# Design review: a nanobody against a Thermoprotei phosphoribosyltransferase domain-containing protein

Target sequence: MLPINHGGNEKFQLITWSQVDEAVNKIAEGIGASSFRPDAIVCIMRGGLIPGRLLADRLGIDDIGTIEVKLYISPGQRMERPFLRQPLTLPIKDRKVLLVDDVSDSGLTLQFAVQALSLYMPSDIRTAALYVKPWTKLVPDYYAEQVNKWIIFPWEVGEFKRESNNKNSSK

Starting nanobody, numbered sequentially along its chain: QVQLAESGGGLVQPGGSLRLSCSASGGIFSNAEMGWYRQAPGKQRELVASIDKNVFEYTNYADSVKGRFTISRDNVEKRVYLEMNNLKPEDTAVYYCNAHENIDSYWGQGTQVTVSS

Co-folded model of the target and the binder:
């Protein structure tokens, strides 16, 4: 659900490729300064694909997998429930896994994904996201910056334009 | 202000045991990976053991200490421990407590462990 703008003030921020590169470098630095040395990356579909691929390059990791978590909104109470839409695509038993998403907003996606990955018996799981919201229930182990605006990534510009055009066509 | 304080070092004979303790203050403990590093004279500081912050508390050990050392954390008392068994002269070093949160690392002042007859 899109956030509500008050008085026409913009509540979103367009992120450049340069800013993505900076965020990835900060996360790679954080991992390097820690004890954690991942040998596999799992990207949360779809948002984690590009950050995960960039981190794989920075960290020299060849094994990249995916997992897709969706949030279902139950009628009545509007409670969000995660479910696994696409299963894990990489064997991770006994591996040290870096789990990557683009943003940790509510934290539900990351929480569920960690739980789902733990069932495959990795030796370690750590989490990364480029940005984190101040209200998240799960602060990633590694992140570049806390933000409270709606983030639009450079790989999402087409989706953003299509949504804007649909709204303008009836108003 | 984050502060880490180690205790439990000392002199022990080969085959003996020690338990190191580290207390953390300043509110960082629950969001930090906790760990123990060691540095022998003339050598680089190396990871001994680490333990993650999440509910699964994943651990990592240097190959040289696997099966002999055990790291654990007490999230209520905000302490991390290193149980060291079957100590060898090669384990002689200054042992440092570490807390790592995101891009920030914090270190204690170190405690000496000496294994000799």
């Amino acid at each position: 659900m899109l956030p509500i703008n008050h008085g026409g003030n913009e509540k979103f921020q367009l992120i450049t490729w340069s800013q993505v590169d900076e965020a990835v470098n900060k996360i790679a630095e954080g991992i390097g300064a820690s004890s954690f040395r991942p040998d596999a990356i799992v990207c949360i579909m779809r948002g984690g694909l590009i950050p995960g691929r960039l981190l794989a390059d920075r960290l020299g990791i060849d094994d990249i997998g995916t997992i897709e978590v969706k949030l279902y909104i139950s009628p009545g109470q509007r409670m969000e429930r995660p479910f696994l839409r696409q299963p894990l695509t990489l064997p991770i038993k006994d591996r040290k896994v870096l789990l990557v998403d683009d943003v940790s907003d509510s934290g539900l996606t990351l929480q569920f994904a960690v739980q789902a990955l733990s069932l495959y018996m990795p030796s370690d799981i750590r989490t990364a996201a480029l940005y984190v919201k101040p209200w998240t229930k799960l602060v990633p182990d590694y992140y570049a910056e806390q933000v409270n605006k709606w983030i639009i990534f450079p790989w999402e510009v087409g989706e953003f334009k299509r949504e804007s055009n649909n709204k303008n066509s009836s108003k | 202000q984050v502060q880490l304080a180690e205790s439990g070092g000392g002199l022990v004979q080969p085959g003996g045991s020690l338990r190191l303790s580290c207390s953390a203050s300043g509110g960082i403990f629950s969001n930090a990976e906790m760990g123990w590093y060691r540095q022998a004279p003339g050598k680089q500081r190396e990871l001994v053991a680490s333990i993650d912050k999440n509910v699964f508390e994943y651990t990592n050990y240097a190959d040289s200490v696997k099966g002999r050392f055990t790291i654990s954390r007490d999230n209520v008392e905000k302490r991390v421990y290193l149980e060291m068994n079957n100590l060898k002269p090669e384990d002689t070093a200054v042992y440092y407590c570490n807390a790592h949160e995101n891009i920030d690392s914090y270190w204690g002042q170190g405690t000496q462990v000496t294994v000799s007859s």

All structures and binding outcomes described here were computed, and none was measured.

## CDR1 and the CDR2 aromatics

Step 1 combined E33T, F56W and Y58F, and the variant was predicted to bind far worse than the starting design. Binder E33 had made a hydrogen bond to target S35 and a salt bridge with target R126. Binder F56 had rested on target V114 and S118, and Y58 on target S123, D124 and I125. The variant could not be placed reliably, and this step alone could not assign blame. The start remained the working design.

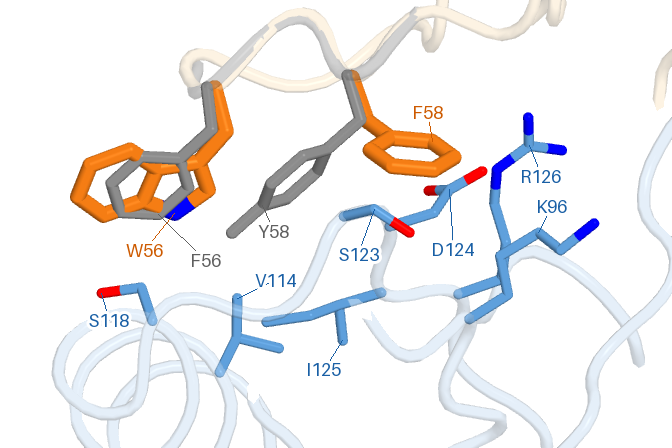
Y58F and F56W are overlaid on the earlier pose near target V114, S118 and S123 to I125, with old side chains gray, new ones orange and target residues blue. The close-ups each come from a single predicted structure, whose polar contacts are dashed; only those that persist from model to model count as bonds in the text.

## CDR3 and the target helix

In step 2, H100A pushed predicted binding sharply downward. The histidine had hydrogen-bonded to the backbone of target G30 and lain against target A33 and S34. Alanine's methyl group cannot make that bond, which may be why no convincing complex emerged in this background.

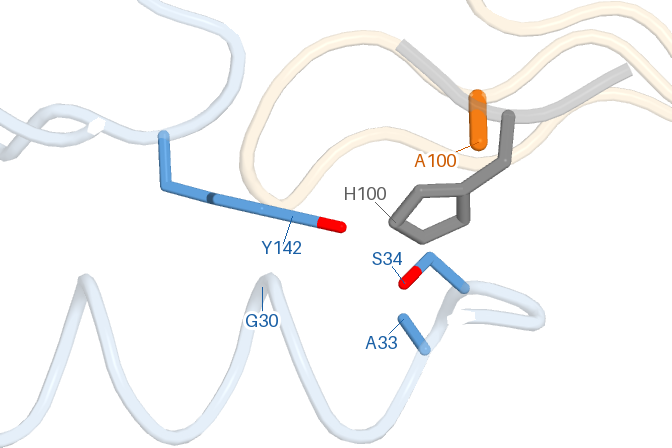
H100A is shown with target G30, A33 and S34.

Introducing S105D in step 3 greatly decreased predicted affinity. The serine had only grazed target A33, and the aspartate variant had no dependable placement. A new charge near the helix may have been unwelcome, but so faint a contact does not explain the size of the loss.

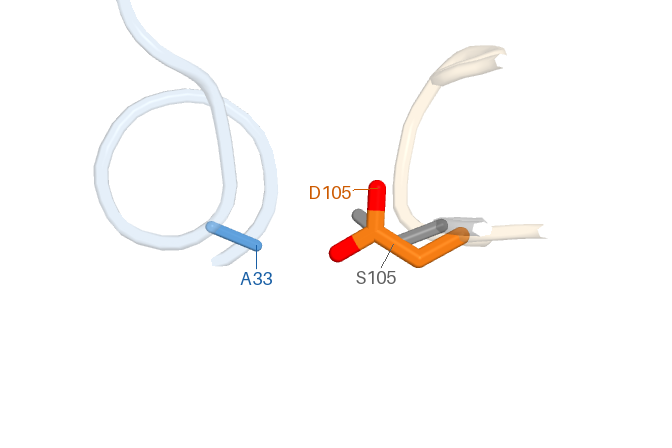
S105D is shown beside target A33.

With A32S, V55S and I103V in place in step 4, the target was engaged better in the model than by the starting design. Binder positions 32 and 55 had no steady target contact before or after. I103 had touched target G30, whereas V103 touched both G30 and K26. The smaller side chain may have fitted the helix more closely, though its effect was not isolated. All three swaps entered the working design.

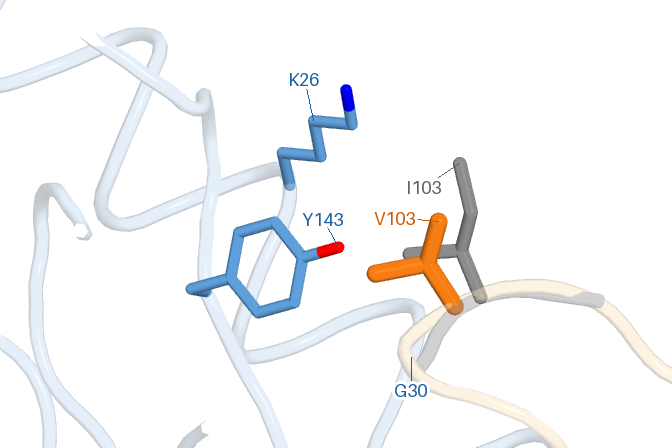
I103V is shown with target K26, G30 and Y143.

## The polar contacts at target Y143, S35 and R126

The N102R variant of step 5 was predicted to bind far worse than the working design. Binder N102 had lain against target Y143 and hydrogen-bonded to its backbone. Arginine can also donate hydrogen bonds, but it was probably too long for that spacing, and its binding position was uncertain.

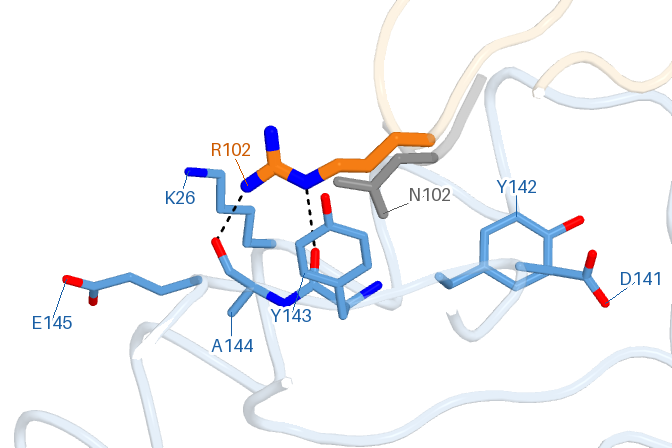
N102R is shown with target K26 and D141 to E145.

In step 6, E33Y drove modelled binding steeply down. The glutamate had hydrogen-bonded to both the side chain and backbone of target S35 while pairing with target R126. The tyrosine variant gave no trustworthy complex, plausibly because a bulky neutral ring cannot serve those partners as a carboxylate does.

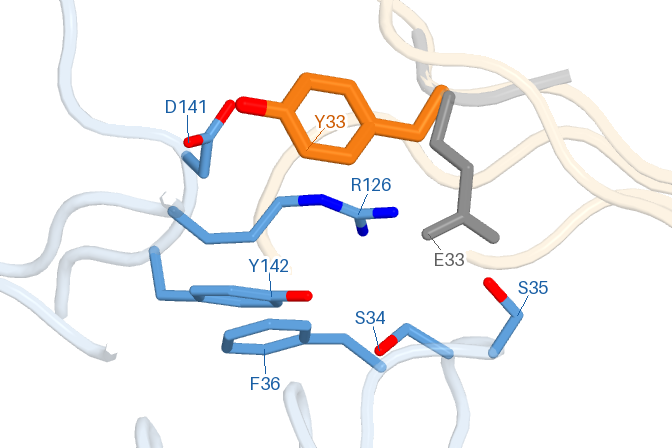
E33Y is overlaid on the earlier pose near target S34, S35 and R126.

Introducing N102T in step 7 greatly lowered expected affinity and left the binder without a clear placement. Threonine is polar, but its hydroxyl sits closer to the main chain than asparagine's amide and may have fallen short of the target Y143 backbone.

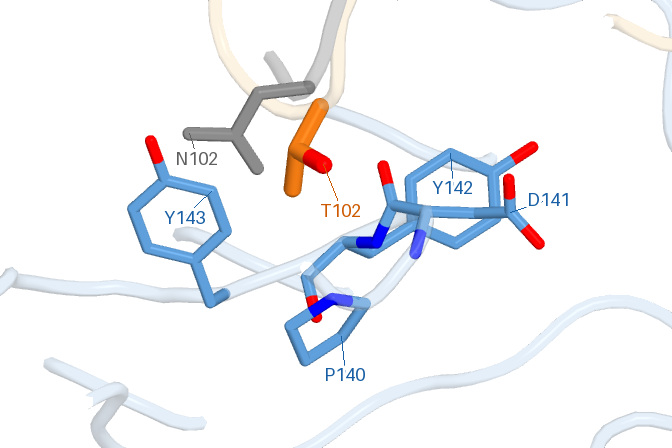
N102T is overlaid on the earlier pose near target P140 to Y143.

With E33T alone in step 8, predicted engagement was far poorer than for the working design, and no reliable complex formed. Threonine lacks the charge that paired with target R126 and probably the reach to target S35. Since both a large and a small neutral residue had failed, the carboxylate itself appeared important. This swap could also have been enough to cause the loss in step 1.

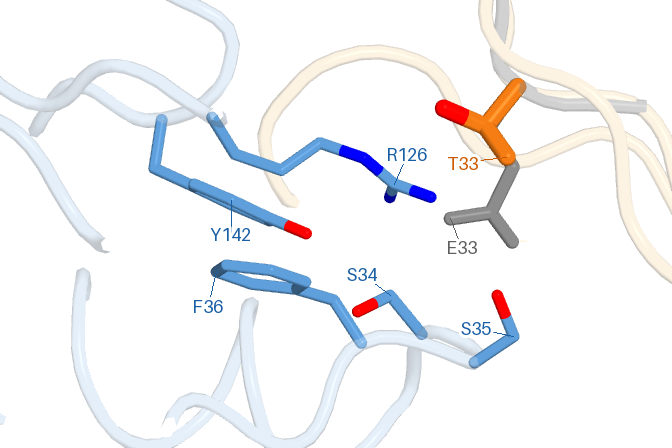
E33T is overlaid on the earlier pose near target S34, S35 and R126.

The N102I variant of step 9 was computed to bind far worse, with an unresolved binding position. Isoleucine is close to asparagine in size, but its side chain cannot hydrogen-bond to the target Y143 backbone. Together with arginine and threonine, it suggested that this site needed both the length and the polarity of asparagine.

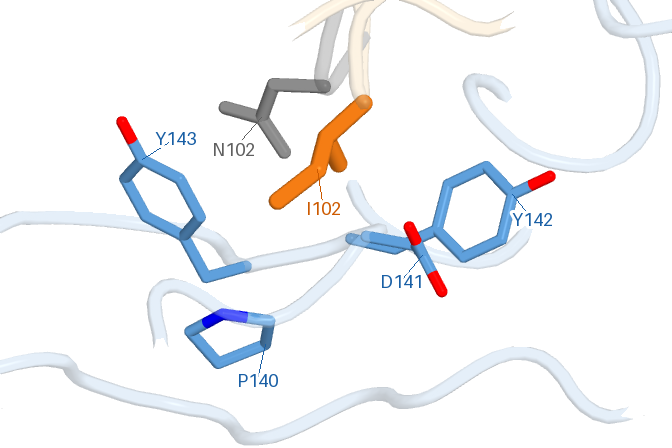
N102I is overlaid on the earlier pose near target P140 to Y143.

In step 10, D52Y, N102S and S105G together pushed predicted binding far downward. Binder D52 had formed a salt bridge with target R126, while N102 and S105 had hydrogen-bonded to the backbones of target Y143 and A33, respectively. The new contacts could not be established. Earlier results made the loss of N102 a likely contributor, but the swaps were not separated.

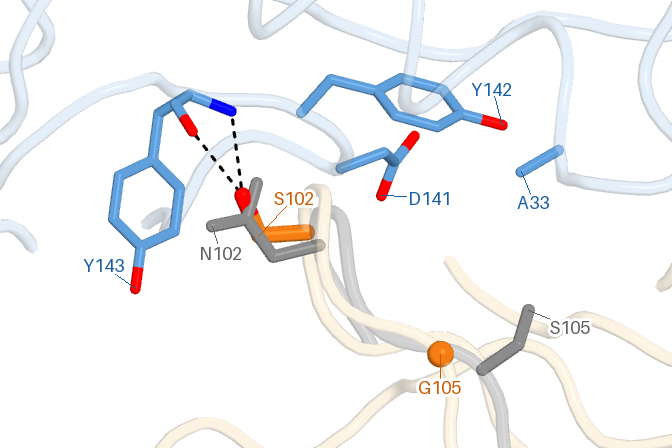
N102S and S105G are shown with target A33 and D141 to Y143.

## The helical patches near target G30 and V114

Introducing H100A in step 11 increased predicted affinity, and the swap was kept. The histidine's bond to the target G30 backbone and its contact with target A33 disappeared, leaving alanine against target S34. Binder V103 shifted from target G30 to E29, and binder E33 stopped packing against target R126 but retained the salt bridge.

The same swap had failed badly in step 2, and the two backgrounds differed only by A32S, V55S and I103V. Its value therefore depended on one or more of those swaps. Perhaps the smaller residues at 100 and 103 together let CDR3 settle differently along the helix.

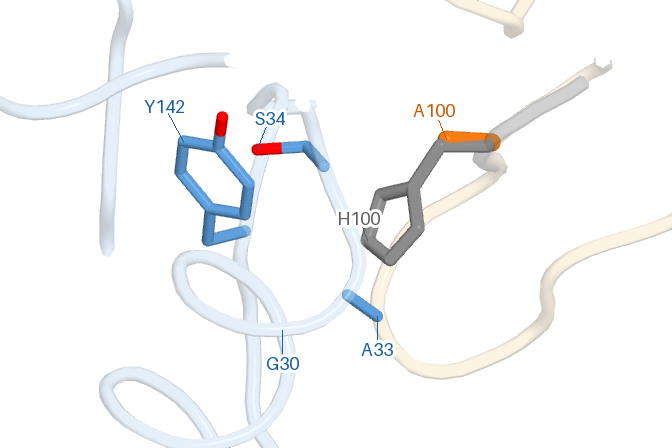
H100A is shown with target G30, A33, S34 and Y142.

With F56L in place in step 12, the target was predicted to be engaged better than by the working design, and leucine was carried forward. The phenylalanine had pressed against target V114, Q115 and S118, which leucine merely brushed. Reduced contact does not itself explain a gain, although the ring may have crowded this helix.

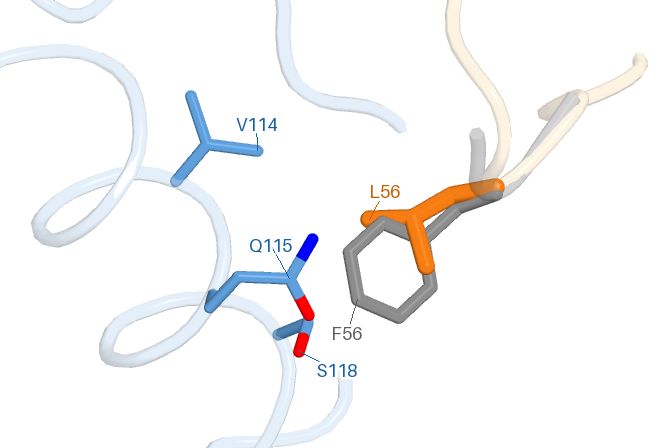
F56L is shown with target V114, Q115 and S118.

## CDR2, the target strand and the surrounding contacts

Step 13 combined D52H, E57V and V103F, and the variant was predicted to bind far worse. Binder H52 still touched target R126 and gained a hydrogen bond to target D141, but the aspartate's salt bridge was gone. Position 57 had no steady contact either way, and F103 lay on target K26 and G30 where valine had met K26 and E29.

Elsewhere, binder E33 lost its packing and backbone bond with target S35, and A100 came away from target S34. The larger side chains may have displaced the binder from that loop, though no single swap could be blamed.

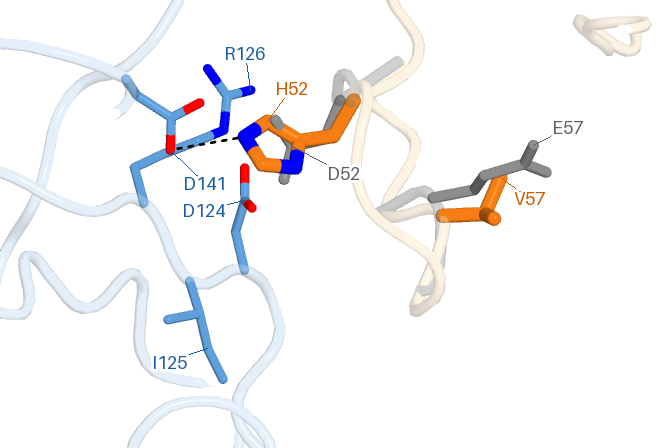
D52H and E57V are shown with target D124, I125, R126 and D141.

In step 14, Y58W sent computed binding sharply downward. Tryptophan kept the tyrosine's contacts with target S123, D124 and I125 and added one with S118, so the contacts did not explain the loss. The wider ring may have fitted awkwardly, or the tyrosine hydroxyl may have mattered.

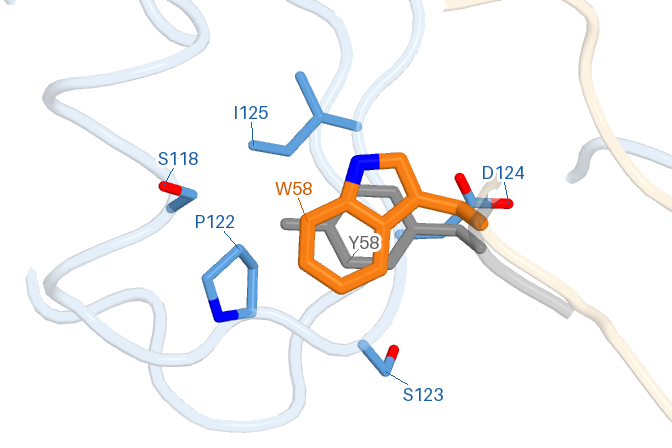
Y58W is shown with target S118 and P122 to I125.

Introducing S50E in step 15 greatly reduced predicted affinity, and the binder had no credible placement. The serine had hydrogen-bonded to target S35, which binder E33 also held. A second glutamate probably crowded that spot and brought two negative charges together.

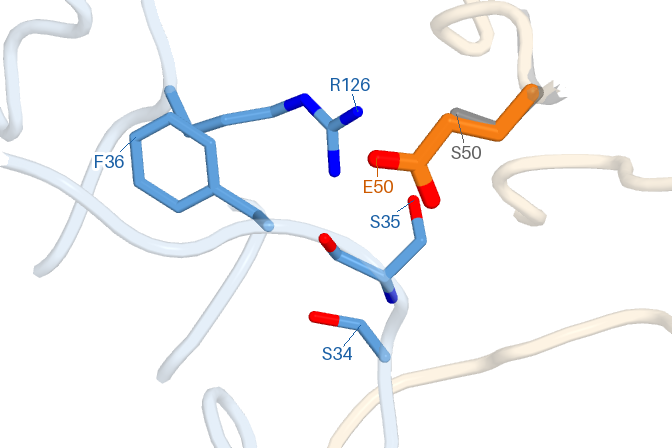
S50E is overlaid on the earlier pose near target S34, S35, F36 and R126.

With N31F, V103K and S105Y in step 16, modelled engagement was far worse than for the working design. Binder N31 and S105 had only skimmed target V139 and A33, respectively, while V103 had rested on target K26 and E29. The variant's position was too uncertain to interpret. Added aromatic bulk or a lysine near target K26 could each have contributed.

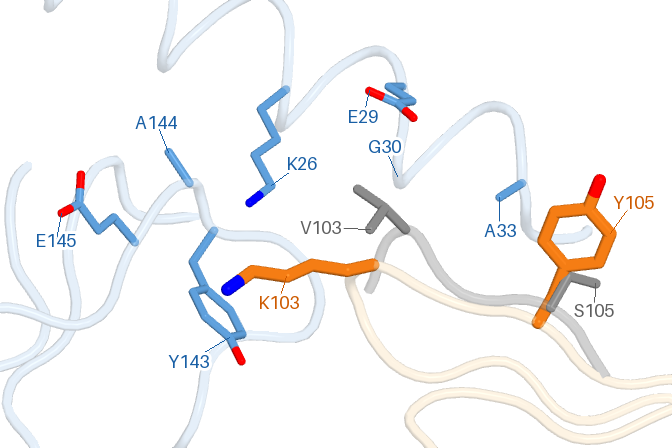
V103K and S105Y are overlaid on the earlier pose near target K26, E29, G30 and A33.

Step 17 combined D52S, N54S and S55N, and the variant was predicted to bind better, so all three were kept. Binder D52 had paired with target R126 but also sat close to the acidic target residues D124 and D141. S52 stayed against R126 without the charge. Positions 54 and 55 lost their faint contacts with target I125 and Q115, respectively.

Relief of repulsion may have outweighed the lost salt bridge. The failed variants carrying D52Y and D52H had also removed the charge, so small size may have mattered too, but position 52 was never changed alone.

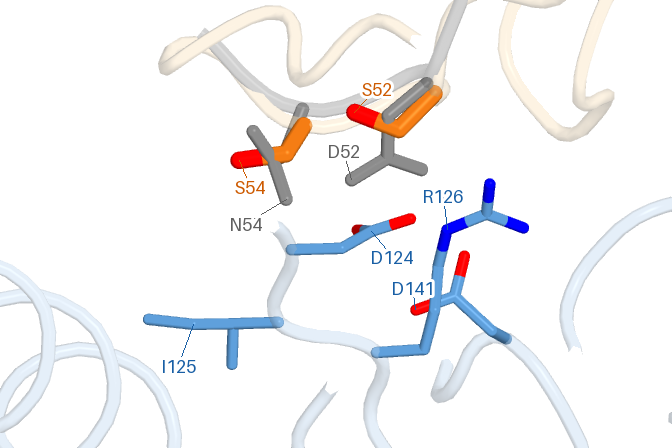
D52S and N54S are shown with target D124, I125, R126 and D141.

## The whole interface

The design from step 17 was the best overall. It carried A32S, D52S, N54S, V55N, F56L, H100A and I103V, and was predicted to bind far better than the start, with a confidently modelled interface.

Final sequence: QVQLAESGGGLVQPGGSLRLSCSASGGIFSNSEMGWYRQAPGKQRELVASISKSNLEYTNYADSVKGRFTISRDNVEKRVYLEMNNLKPEDTAVYYCNAAENVDSYWGQGTQVTVSS

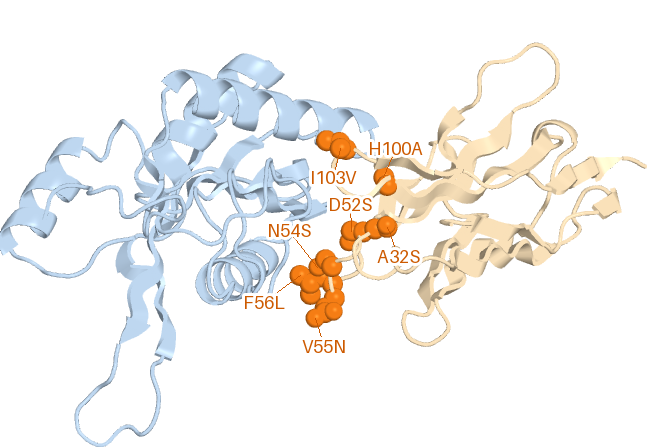
The final complex is shown with the target pale blue, the binder pale orange and the side chains that differ from the start as orange spheres.

The predictions favored a polar core around target S35 and R126, with glutamate at binder position 33 reaching both and a small hydroxyl at 50 bonding to S35. They also favored asparagine at 102 for the target Y143 backbone, and tyrosine over tryptophan at 58 along target S123 to I125. Binder L47 lay against target S35, and K53 bonded to the target V139 backbone and touched D141, but neither was varied.

Around that core, the better-predicted designs had smaller side chains: leucine at 56, serine at 52, valine at 103 and alanine at 100. The serine and valine arrived only in groups of swaps, and the alanine helped only after step 4. The predictions disfavored replacing binder E33 or N102, placing an acid at 50 or 105, and combinations that added bulk at 52, 103 or 105. On this target, they appeared to reward preserving the polar contacts at S35 and Y143 more than enlarging the contact surface.